Recognition of a loop-rich surface on HypA by a minibinder

A surface made largely of loops poses a difficult chemical problem. Its exposed backbone groups and charged side chains give up water only at a cost, and its nonpolar patches lie scattered among them, so a partner must match polarity and shape together. The target here is HypA, the hydrogenase maturation nickel metallochaperone from Eisenbacteria bacterium, and the partner is an 82-residue minibinder. All structures are predicted, and every verdict on binding comes from scoring those models rather than from experiment.

Target sequence: MDRSDNDAPRARGAPPPCPQPRRVLRTGTYLHTSCPLCRAEIVEGDWIHFRAIAPDGALGDLRLSARFNVFDQESTIALGAGDQVRDLACPRCGVSLLDAKLRCAQCGAAAVRIRVAAVRTELDLLLCSRYGCHWHDVPEEDRQRLVLEQGP

Starting binder: PPPRIWRFLFIVELENRIIVIRIDVDEDDFDEEAVYEILEDLRDVLEENPDLSDVIKEIIEDLKEFFSDFEDLFDEFLEEIQ

Predicted structure:
Amino acid sequence: MDRSDNDAPRARGAPPPCPQPRRVLRTGTYLHTSCPLCRAEIVEGDWIHFRAIAPDGALGDLRLSARFNVFDQESTIALGAGDQVRDLACPRCGVSLLDAKLRCAQCGAAAVRIRVAAVRTELDLLLCSRYGCHWHDVPEEDRQRLVLEQGP
Amino acid sequence: PPPRIWRFLFIVELENRIIVIRIDVDEDDFDEEAVYEILEDLRDVLEENPDLSDVIKEIIEDLKEFFSDFEDLFDEFLEEIQ
């Protein structure tokens, strides 16, 4: 409620005043990331970790930047850009985080669901499971749970 | 081959709502016209939501860092909306 800087109220009748500061998830924002199922934290340092299963069944770790809109990826299994995985699972509980129905609108690969606490309200993010694809979005149910206005 | 569409997502939490701004960039078609289209869309958002001026400026600064070849176009827009 009380903001310590620039507390003076804005005058009415002039151009509409800017509203109060808001929380913005933007490039570089650190994502406190958890498994949406078991709630365990799946971020370590600057990396979000998944247990990955390659198409040939090899087990490994796939990690994505914990910084929003930073698209760094690394994998202990051999993946080239555009490759799909058989599974991406929570490294703590082992349950698949691939959505059964949702697909990346960019390339059609299965979406991965994670939970982030980088704004006051926790929300899920959808990520593309295809290695090298940078598609991400907010699930429709999270938008419907809150009053939303979308940009372009 | 790597995906050619880049998405920049901005999630703005206001007191009683969340605004999601999606900016999709086609790497193969990204030129000055694409930048003008993004800026025009942002101008439309600002005109409909004058209270988002600071947010739009933050978005432009983020885009400017990523698309440094077009810094002058973003700077021109920032001057226009001041």
């Amino acid at each position: 409620m009380d903001r310590s800087d620039n507390d003076a109220p804005r005058a009415r009748g002039a151009p509409p005043p800017c509203p109060q500061p808001r929380r913005v998830l933007r490039t570089g924002t650190y994502l406190h990331t958890s498994c949406p199922l078991c709630r365990a934290e799946i971020v370590e340092g600057d990396w979000i970790h998944f247990r990955a299963i390659a198409p040939d069944g090899a087990l490994g770790d796939l990690r994505l930047s914990a910084r929003f809109n930073v698209f760094d990826q690394e994998s202990t299994i051999a993946l080239g850009a555009g490759d799909q995985v058989r599974d991406l699972a929570c490294p703590r509980c082992g349950v698949s985080l691939l959505d059964a129905k949702l697909r990346c609108a960019q390339c059609g690969a299965a979406a991965v669901r994670i939970r982030v606490a980088a704004v006051r309200t926790e929300l899920d993010l959808l990520l593309c499971s295809r290695y090298g694809c940078h598609w991400h979005d907010v699930p429709e149910e999270d938008r419907q749970r809150l009053v939303l206005e979308q940009g372009p | 081959p790597p995906p050619r569409i880049w998405r920049f997502l901005f999630i703005v939490e206001l007191e009683n709502r969340i605004i999601v701004i999606r900016i999709d960039v086609d790497e193969d078609d990204f030129d000055e016209e694409a930048v003008y289209e993004i800026l025009e869309d942002l101008r439309d958002v600002l005109e409909e939501n004058p209270d988002l001026s600071d947010v739009i400026k933050e978005i432009i600064e983020d885009l400017k860092e990523f698309f440094s070849d077009f810094e002058d176009l973003f700077d021109e827009f920032l001057e226009e909306i001041q």

At the outset, the binder's first strand runs along the target, pairing its backbone with the target's Arg23 and Leu25, while its second strand and second helix add flanking contacts. Each mutant is made from, and compared with, the best design so far, called the template.

1. P3F with W6N leaves the modelled interaction essentially unchanged. In the binder's opening loop, Pro3 only grazes the target's Gln106, whereas Phe3 lies against Ala81, Gly82, Arg130, Gly132 and Cys133. On the first strand, Asn6 gives up the tryptophan's packing on the target's Phe71 and His134. A gain and a loss may be cancelling, and neither mutation is kept.

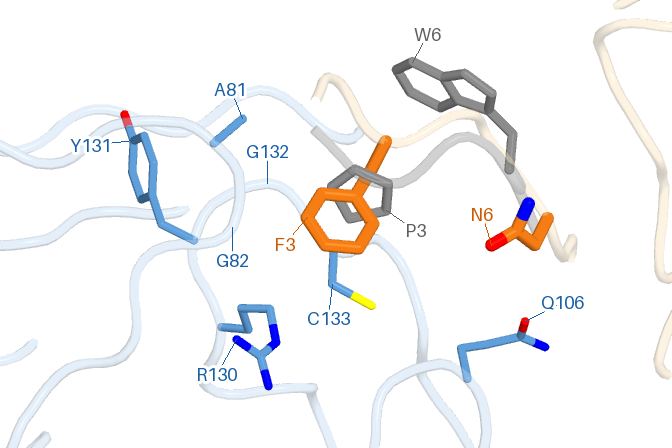
P3F and W6N near the target's Ala81, Gly82, Gln106 and Arg130 to Cys133, with old side chains gray, new ones orange and target residues blue. The close-ups each come from a single predicted structure, whose polar contacts are dashed; some don't hold up in repeat predictions, and the text doesn't count them.

2. I18L makes no appreciable difference to the score. This second-strand position trades a glancing contact with the target's Leu146 for packing on Asp142. The two isomers are similarly nonpolar and appear interchangeable in this pose, and the template stays.

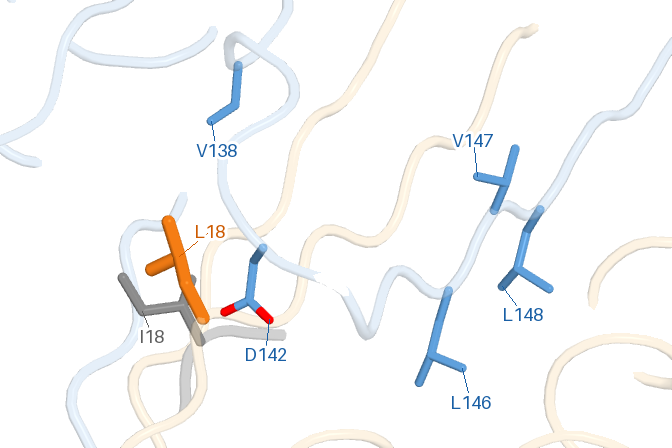
I18L beside the target's Val138, Asp142, Leu146, Val147 and Leu148.

3. With L14G, predicted binding is again about level. Leu14, at the end of the first strand, packs on the target's Arg22, while glycine merely brushes Arg120. Since a whole side chain can go, its contact probably contributes little here. The mutation is not adopted.

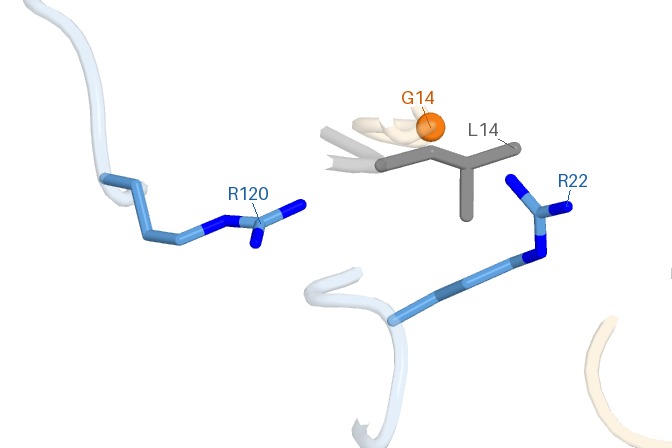
L14G with the target's Arg22 and Arg120.

4. P3Y with E58D strengthens the modelled interaction. Tyr3 covers the target's Ala81, Gly82, Gly132 and Cys133, small residues that leave a flat ring room to approach the backbone. On the second helix, Asp58 preserves the salt bridge to the target's Arg26 and also packs against it. The ring is a plausible contributor, but Phe3 made similar contacts without a net gain, and neither mutation is tested alone. Both enter the template.

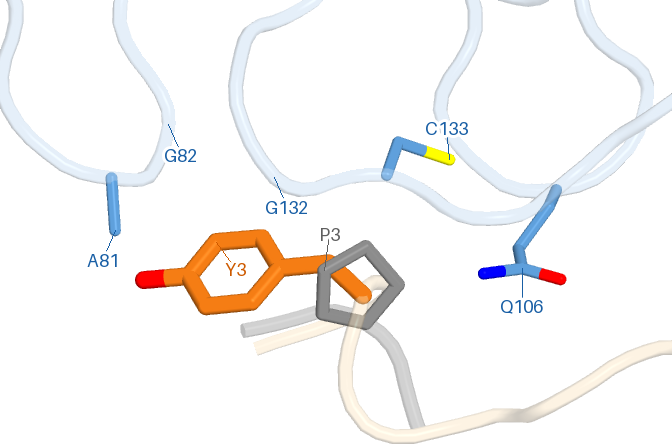
P3Y against the target's Ala81, Gly82, Gln106, Gly132 and Cys133.

5. The mutant carrying R7Q and I11Y is far inferior by the score. Gln7 keeps a hydrogen bond to the backbone of the target's His136, but being neutral it loses the salt bridge to Asp137. Tyr11 retains its backbone pairing with the target's Leu25, yet exchanges contacts with Phe68 and Val138 for one with Leu123. Lost charge, a poorly fitting ring or both could be responsible.

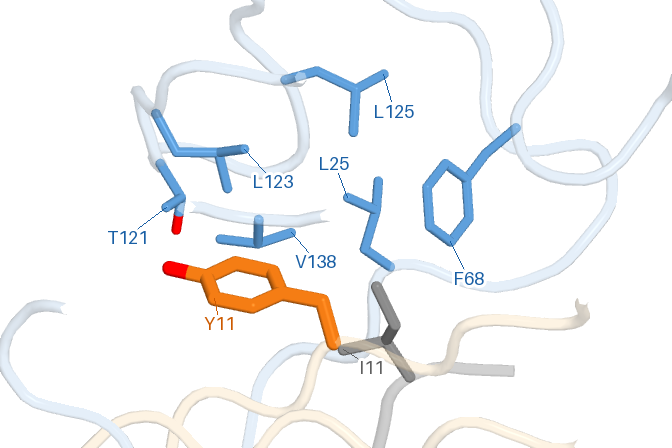
I11Y among the target's Leu25, Phe68, Thr121, Leu123, Leu125 and Val138.

6. Y3P with L9Q weakens the modelled interaction sharply, and no reliable pose emerges. The reversion removes the ring from position 3, while a polar amide replaces the first-strand leucine that packs on the target's Phe68, His136 and Asp137. Because the starting design docks with Pro3, suspicion falls on Gln9, although its effect is not isolated.

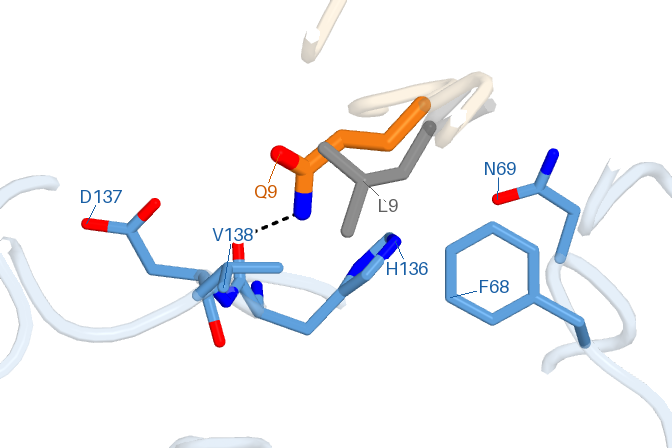
L9Q with the target's Phe68, Asn69, His136, Asp137 and Val138.

7. Predicted binding also falls steeply for R7L with V55Q. Leu7 packs on the target's Trp135 and His136, but its hydrocarbon side chain can supply neither the hydrogen bond to His136 nor the salt bridge to Asp137. On the second helix, position 55 moves from the target's Arg22 to Val24. The result suggests that packing cannot replace arginine's polar contacts, though Gln55 may share the blame.

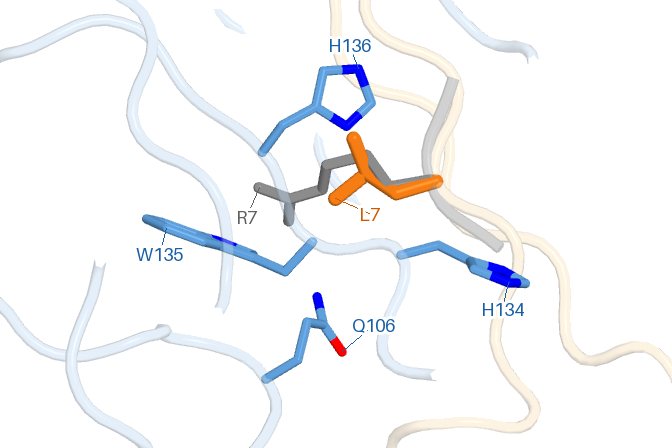
R7L near the target's Gln106 and His134 to His136, with the old binder laid onto the new pose.

8. W6E with E15D is inferior by the score. Glu6 forms a hydrogen bond to the target's His134 and still packs there, but the contact with Phe71 disappears. Position 15, in a binder loop, has no steady partner as either acid. The likelier cause is that a small charged group poorly replaces a broad ring between two aromatic neighbours.

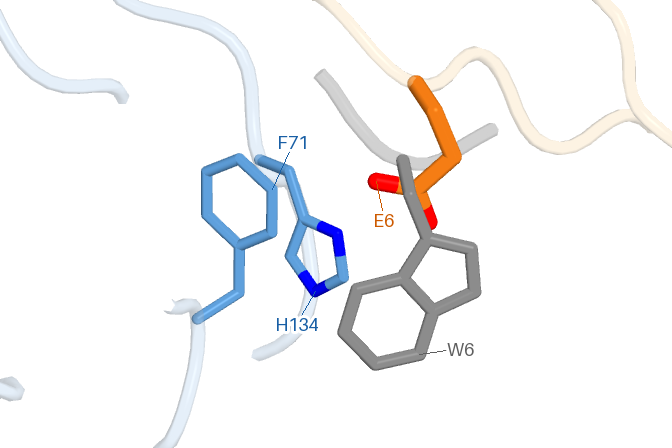
W6E beside the target's Phe71 and His134.

9. For L14M with E15P, the modelled interaction gets weaker. Met14 packs on the target's Arg22 just as leucine does, and Pro15 remains without a stable contact, so these contacts do not explain the decline. Proline may constrain the binder's loop unfavorably. The template is retained.

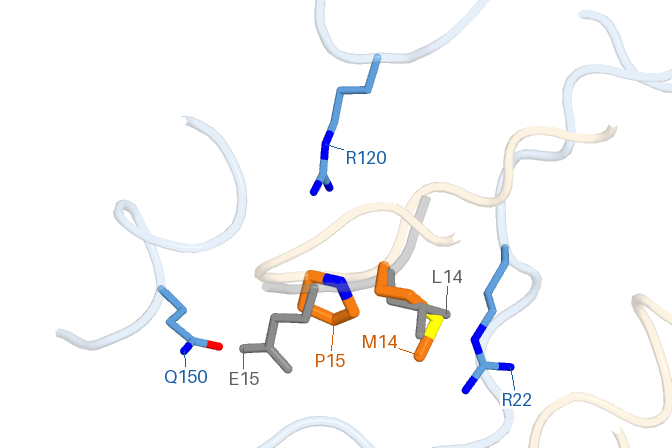
L14M and E15P near the target's Arg22, Arg120 and Gln150.

10. F8L with V20T is superior by the score, and the pose shifts. On the first strand, Leu8 reaches the target's Phe71 as well as Asn69. On the second, Thr20 leaves Val138 and only skims Asp137 and Arg143. The binder's Arg7 gains backbone pairing with the target's His134 and packing on Trp135, while Ile11 changes its backbone partner from the target's Leu25 to Val24. The benefit may come from this realignment and cannot be assigned to either mutation alone. Both are carried forward.

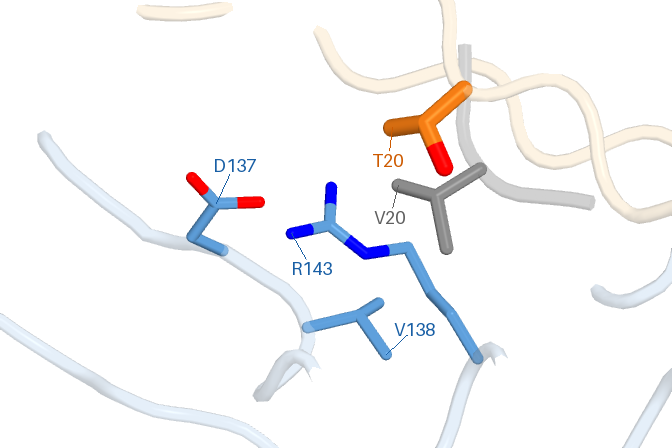
V20T with the target's Asp137, Val138 and Arg143.

11. P2L makes predicted binding much weaker, leaving the complex without a dependable pose. In the template, Pro2 makes only light contact with the target's Gln106, too little to explain such a loss. Its ring may instead help by restricting the backbone of the opening loop.

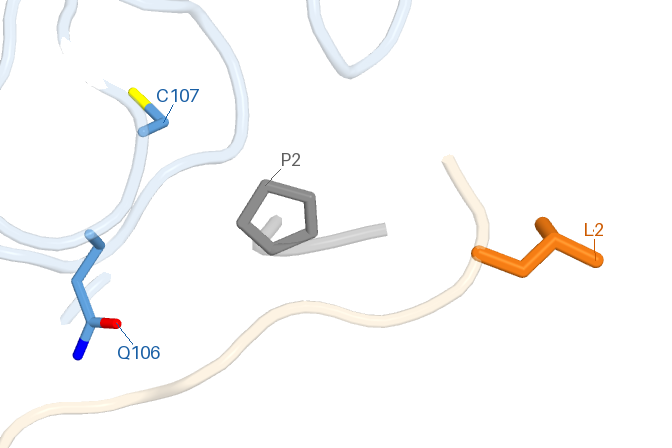
P2L near the target's Gln106 and Cys107, with the mutant laid onto the earlier design's pose.

12. With E13Q, the modelled interaction is far weaker. The first-strand Glu13 forms a salt bridge and backbone pairing with the target's Arg22, and also packs on Gln150. Glutamine is nearly the same shape but has no charge, and it pairs with the target's Arg23 instead. The binder's Ile11 slips back to the target's Leu25, and Arg7 loses its pairing with His134. This single change suggests that the salt bridge helps hold the strand in register.

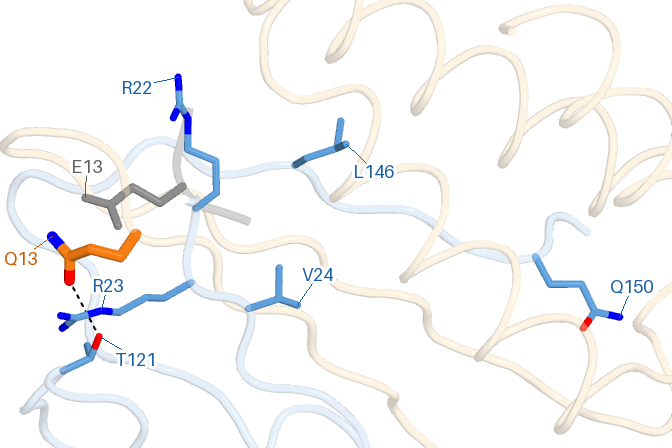
E13Q among the target's Arg22, Arg23, Val24, Thr121, Leu146 and Gln150.

13. E15M is markedly inferior by the score. Glu15 scarcely meets the target's Gln150, and Met15 finds no lasting partner. Nevertheless the pose moves, again returning the binder's Ile11 to the target's Leu25 and separating Arg7 from the backbone of His134. Local contacts do not account for this, and an indirect effect on the binder's loop is possible.

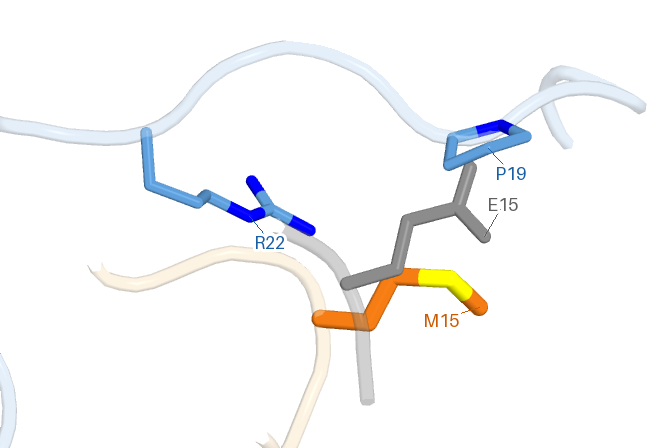
E15M with the target's Pro19 and Arg22, the old binder being laid onto the new pose.

14. F10H with I59V greatly weakens predicted binding, and the model cannot place the binder with confidence. Phe10 on the first strand and Ile59 on the second helix both pack on the target's Arg23, whose long side chain offers nonpolar surface as well as charge. Making one partner more polar and the other smaller may undo this shared support, or disturb the binder's own packing.

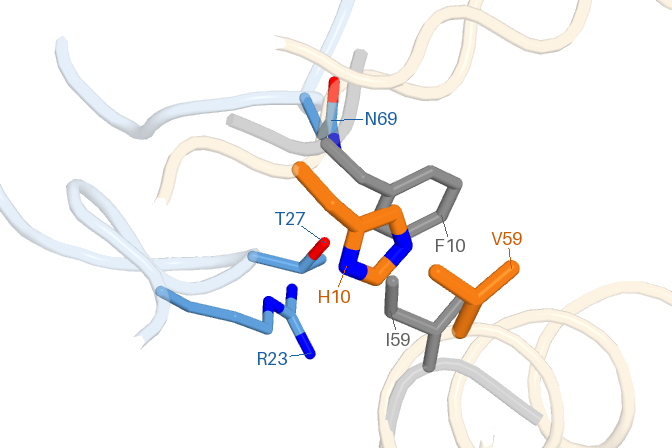
F10H and I59V near the target's Arg23, Thr27 and Asn69, with the mutant laid onto the earlier design's pose.

15. The combination of R7Q and E13S gives a weaker modelled interaction. Gln7 forms a hydrogen bond to the target's Gln106 and still packs on Trp135, but loses His134, His136 and Asp137. Ser13 keeps its backbone pairing with the target's Arg22 without the salt bridge. The decline is consistent with losing both ion pairs, yet it is milder than for E13Q alone, perhaps because the register at position 13 survives. Charge is evidently not the only influence on alignment.

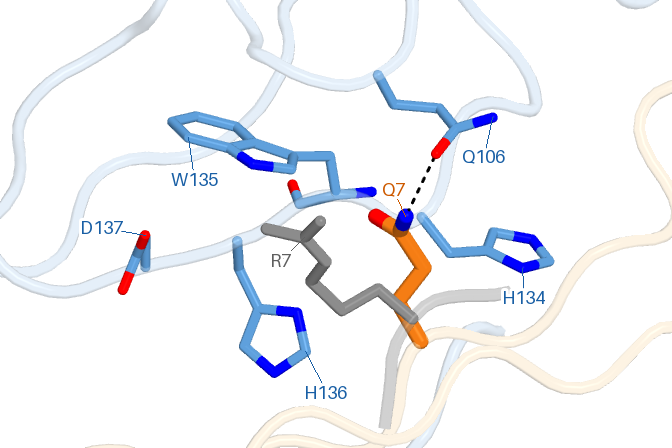
R7Q beside the target's Gln106 and His134 to Asp137.

16. I5Y makes the modelled interaction much stronger. At the start of the first strand, Ile5 packs only on the target's Gln106, whereas Tyr5 also reaches Cys107 and pairs its backbone with His134. The binder's Tyr3 gains backbone pairing with the target's Gly132, and Arg7 adds a hydrogen bond to the backbone of His136. The larger ring appears to seat this end of the strand so that neighbouring backbone groups can bond. The mutant becomes the template.

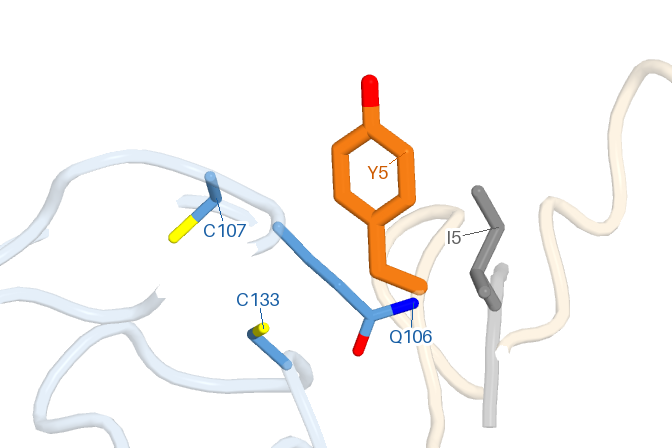
I5Y against the target's Gln106, Cys107 and Cys133.

17. R7F with D58E is far inferior by the score. Phe7 packs along the target's His134, Trp135 and His136, but the hydrogen bonds and the salt bridge to Asp137 are gone. Glu58 contacts the target's Val24 in place of the salt bridges that aspartate makes to Arg23 and Arg26. The pose shifts, and the binder's Tyr3 loses its pairing with the target's Gly132. Either mutation could contribute, but as with leucine, nonpolar contact at position 7 seems a poor substitute for arginine.

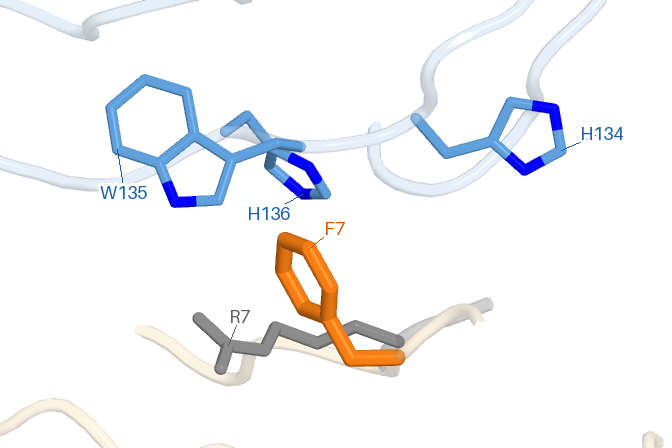
R7F with the target's His134, Trp135 and His136, the old binder being laid onto the new pose.

18. Predicted binding drops heavily with I18N. Ile18 now packs on Leu146 and Val147 in a target helix, while the small, polar asparagine only grazes Asp142. The binder shifts, and its Ile11 loses the target's Val138. Together with the neutral result for leucine in the earlier pose, this suggests a need for nonpolar bulk at position 18. The mutation is rejected.

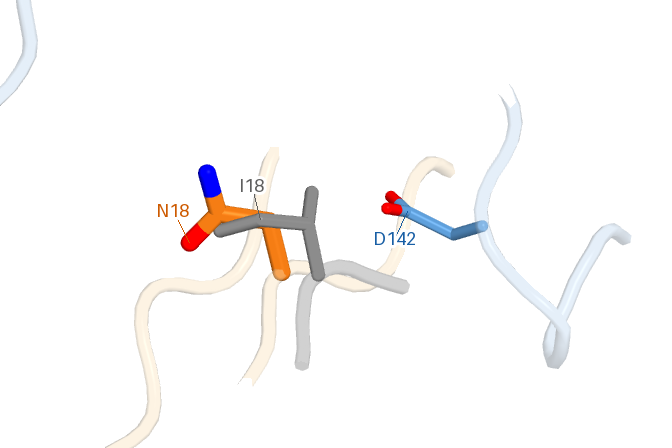
I18N near the target's Asp142, with the old binder laid onto the new pose.

The best design is mutant 16, which carries P3Y, I5Y, F8L, V20T and E58D. Its modelled interaction is far stronger than that of the starting binder, and its interface is predicted with confidence.

Final binder: PPYRYWRLLFIVELENRIITIRIDVDEDDFDEEAVYEILEDLRDVLEENPDLSDVIKDIIEDLKEFFSDFEDLFDEFLEEIQ

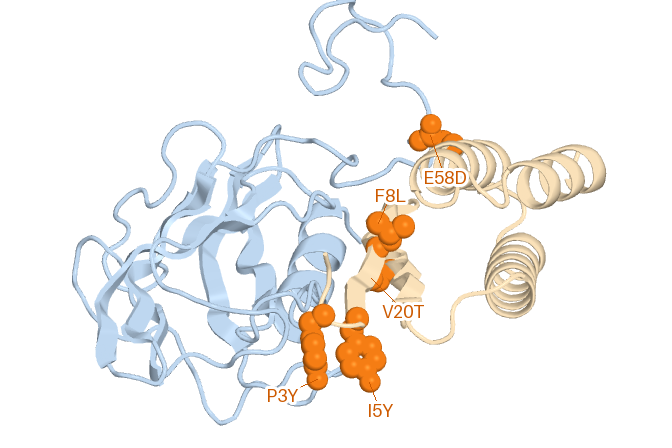
The whole final complex, with the target pale blue, the binder pale orange and side chains that differ from the start as orange spheres.

The predictions favor a binder strand that pairs with two stretches of target backbone, Gly132 to His136 at one end and Arg22 to Val24 at the other. Aromatic side chains suit the first end: Tyr5 on the target's Gln106 and Cys107, the one gain traced to a single mutation, with Tyr3 over Ala81 and Gly82, and Trp6 against Phe71 and His134. Nonpolar side chains suit the middle, where the binder's Leu8, Leu9 and Ile11 meet the target's Phe71, Phe68 and Val138 respectively. The binder's Phe10 and Ile59 support the target's Arg23, and an aliphatic residue at position 18 covers its Leu146 and Val147.

The favored charges are complementary: the binder's Arg7 faces the target's Asp137, its Glu13 faces Arg22, and its Asp58 faces Arg23 and Arg26. The models argue against neutralizing position 13, making position 18 polar, or replacing Pro2 with leucine or Glu15 with methionine, despite the slight contacts of those last two. On the less direct evidence of paired mutations, they also disfavor losing Arg7, placing an acid at position 6, introducing polar groups at positions 9 and 10, and putting a bulky ring at position 11.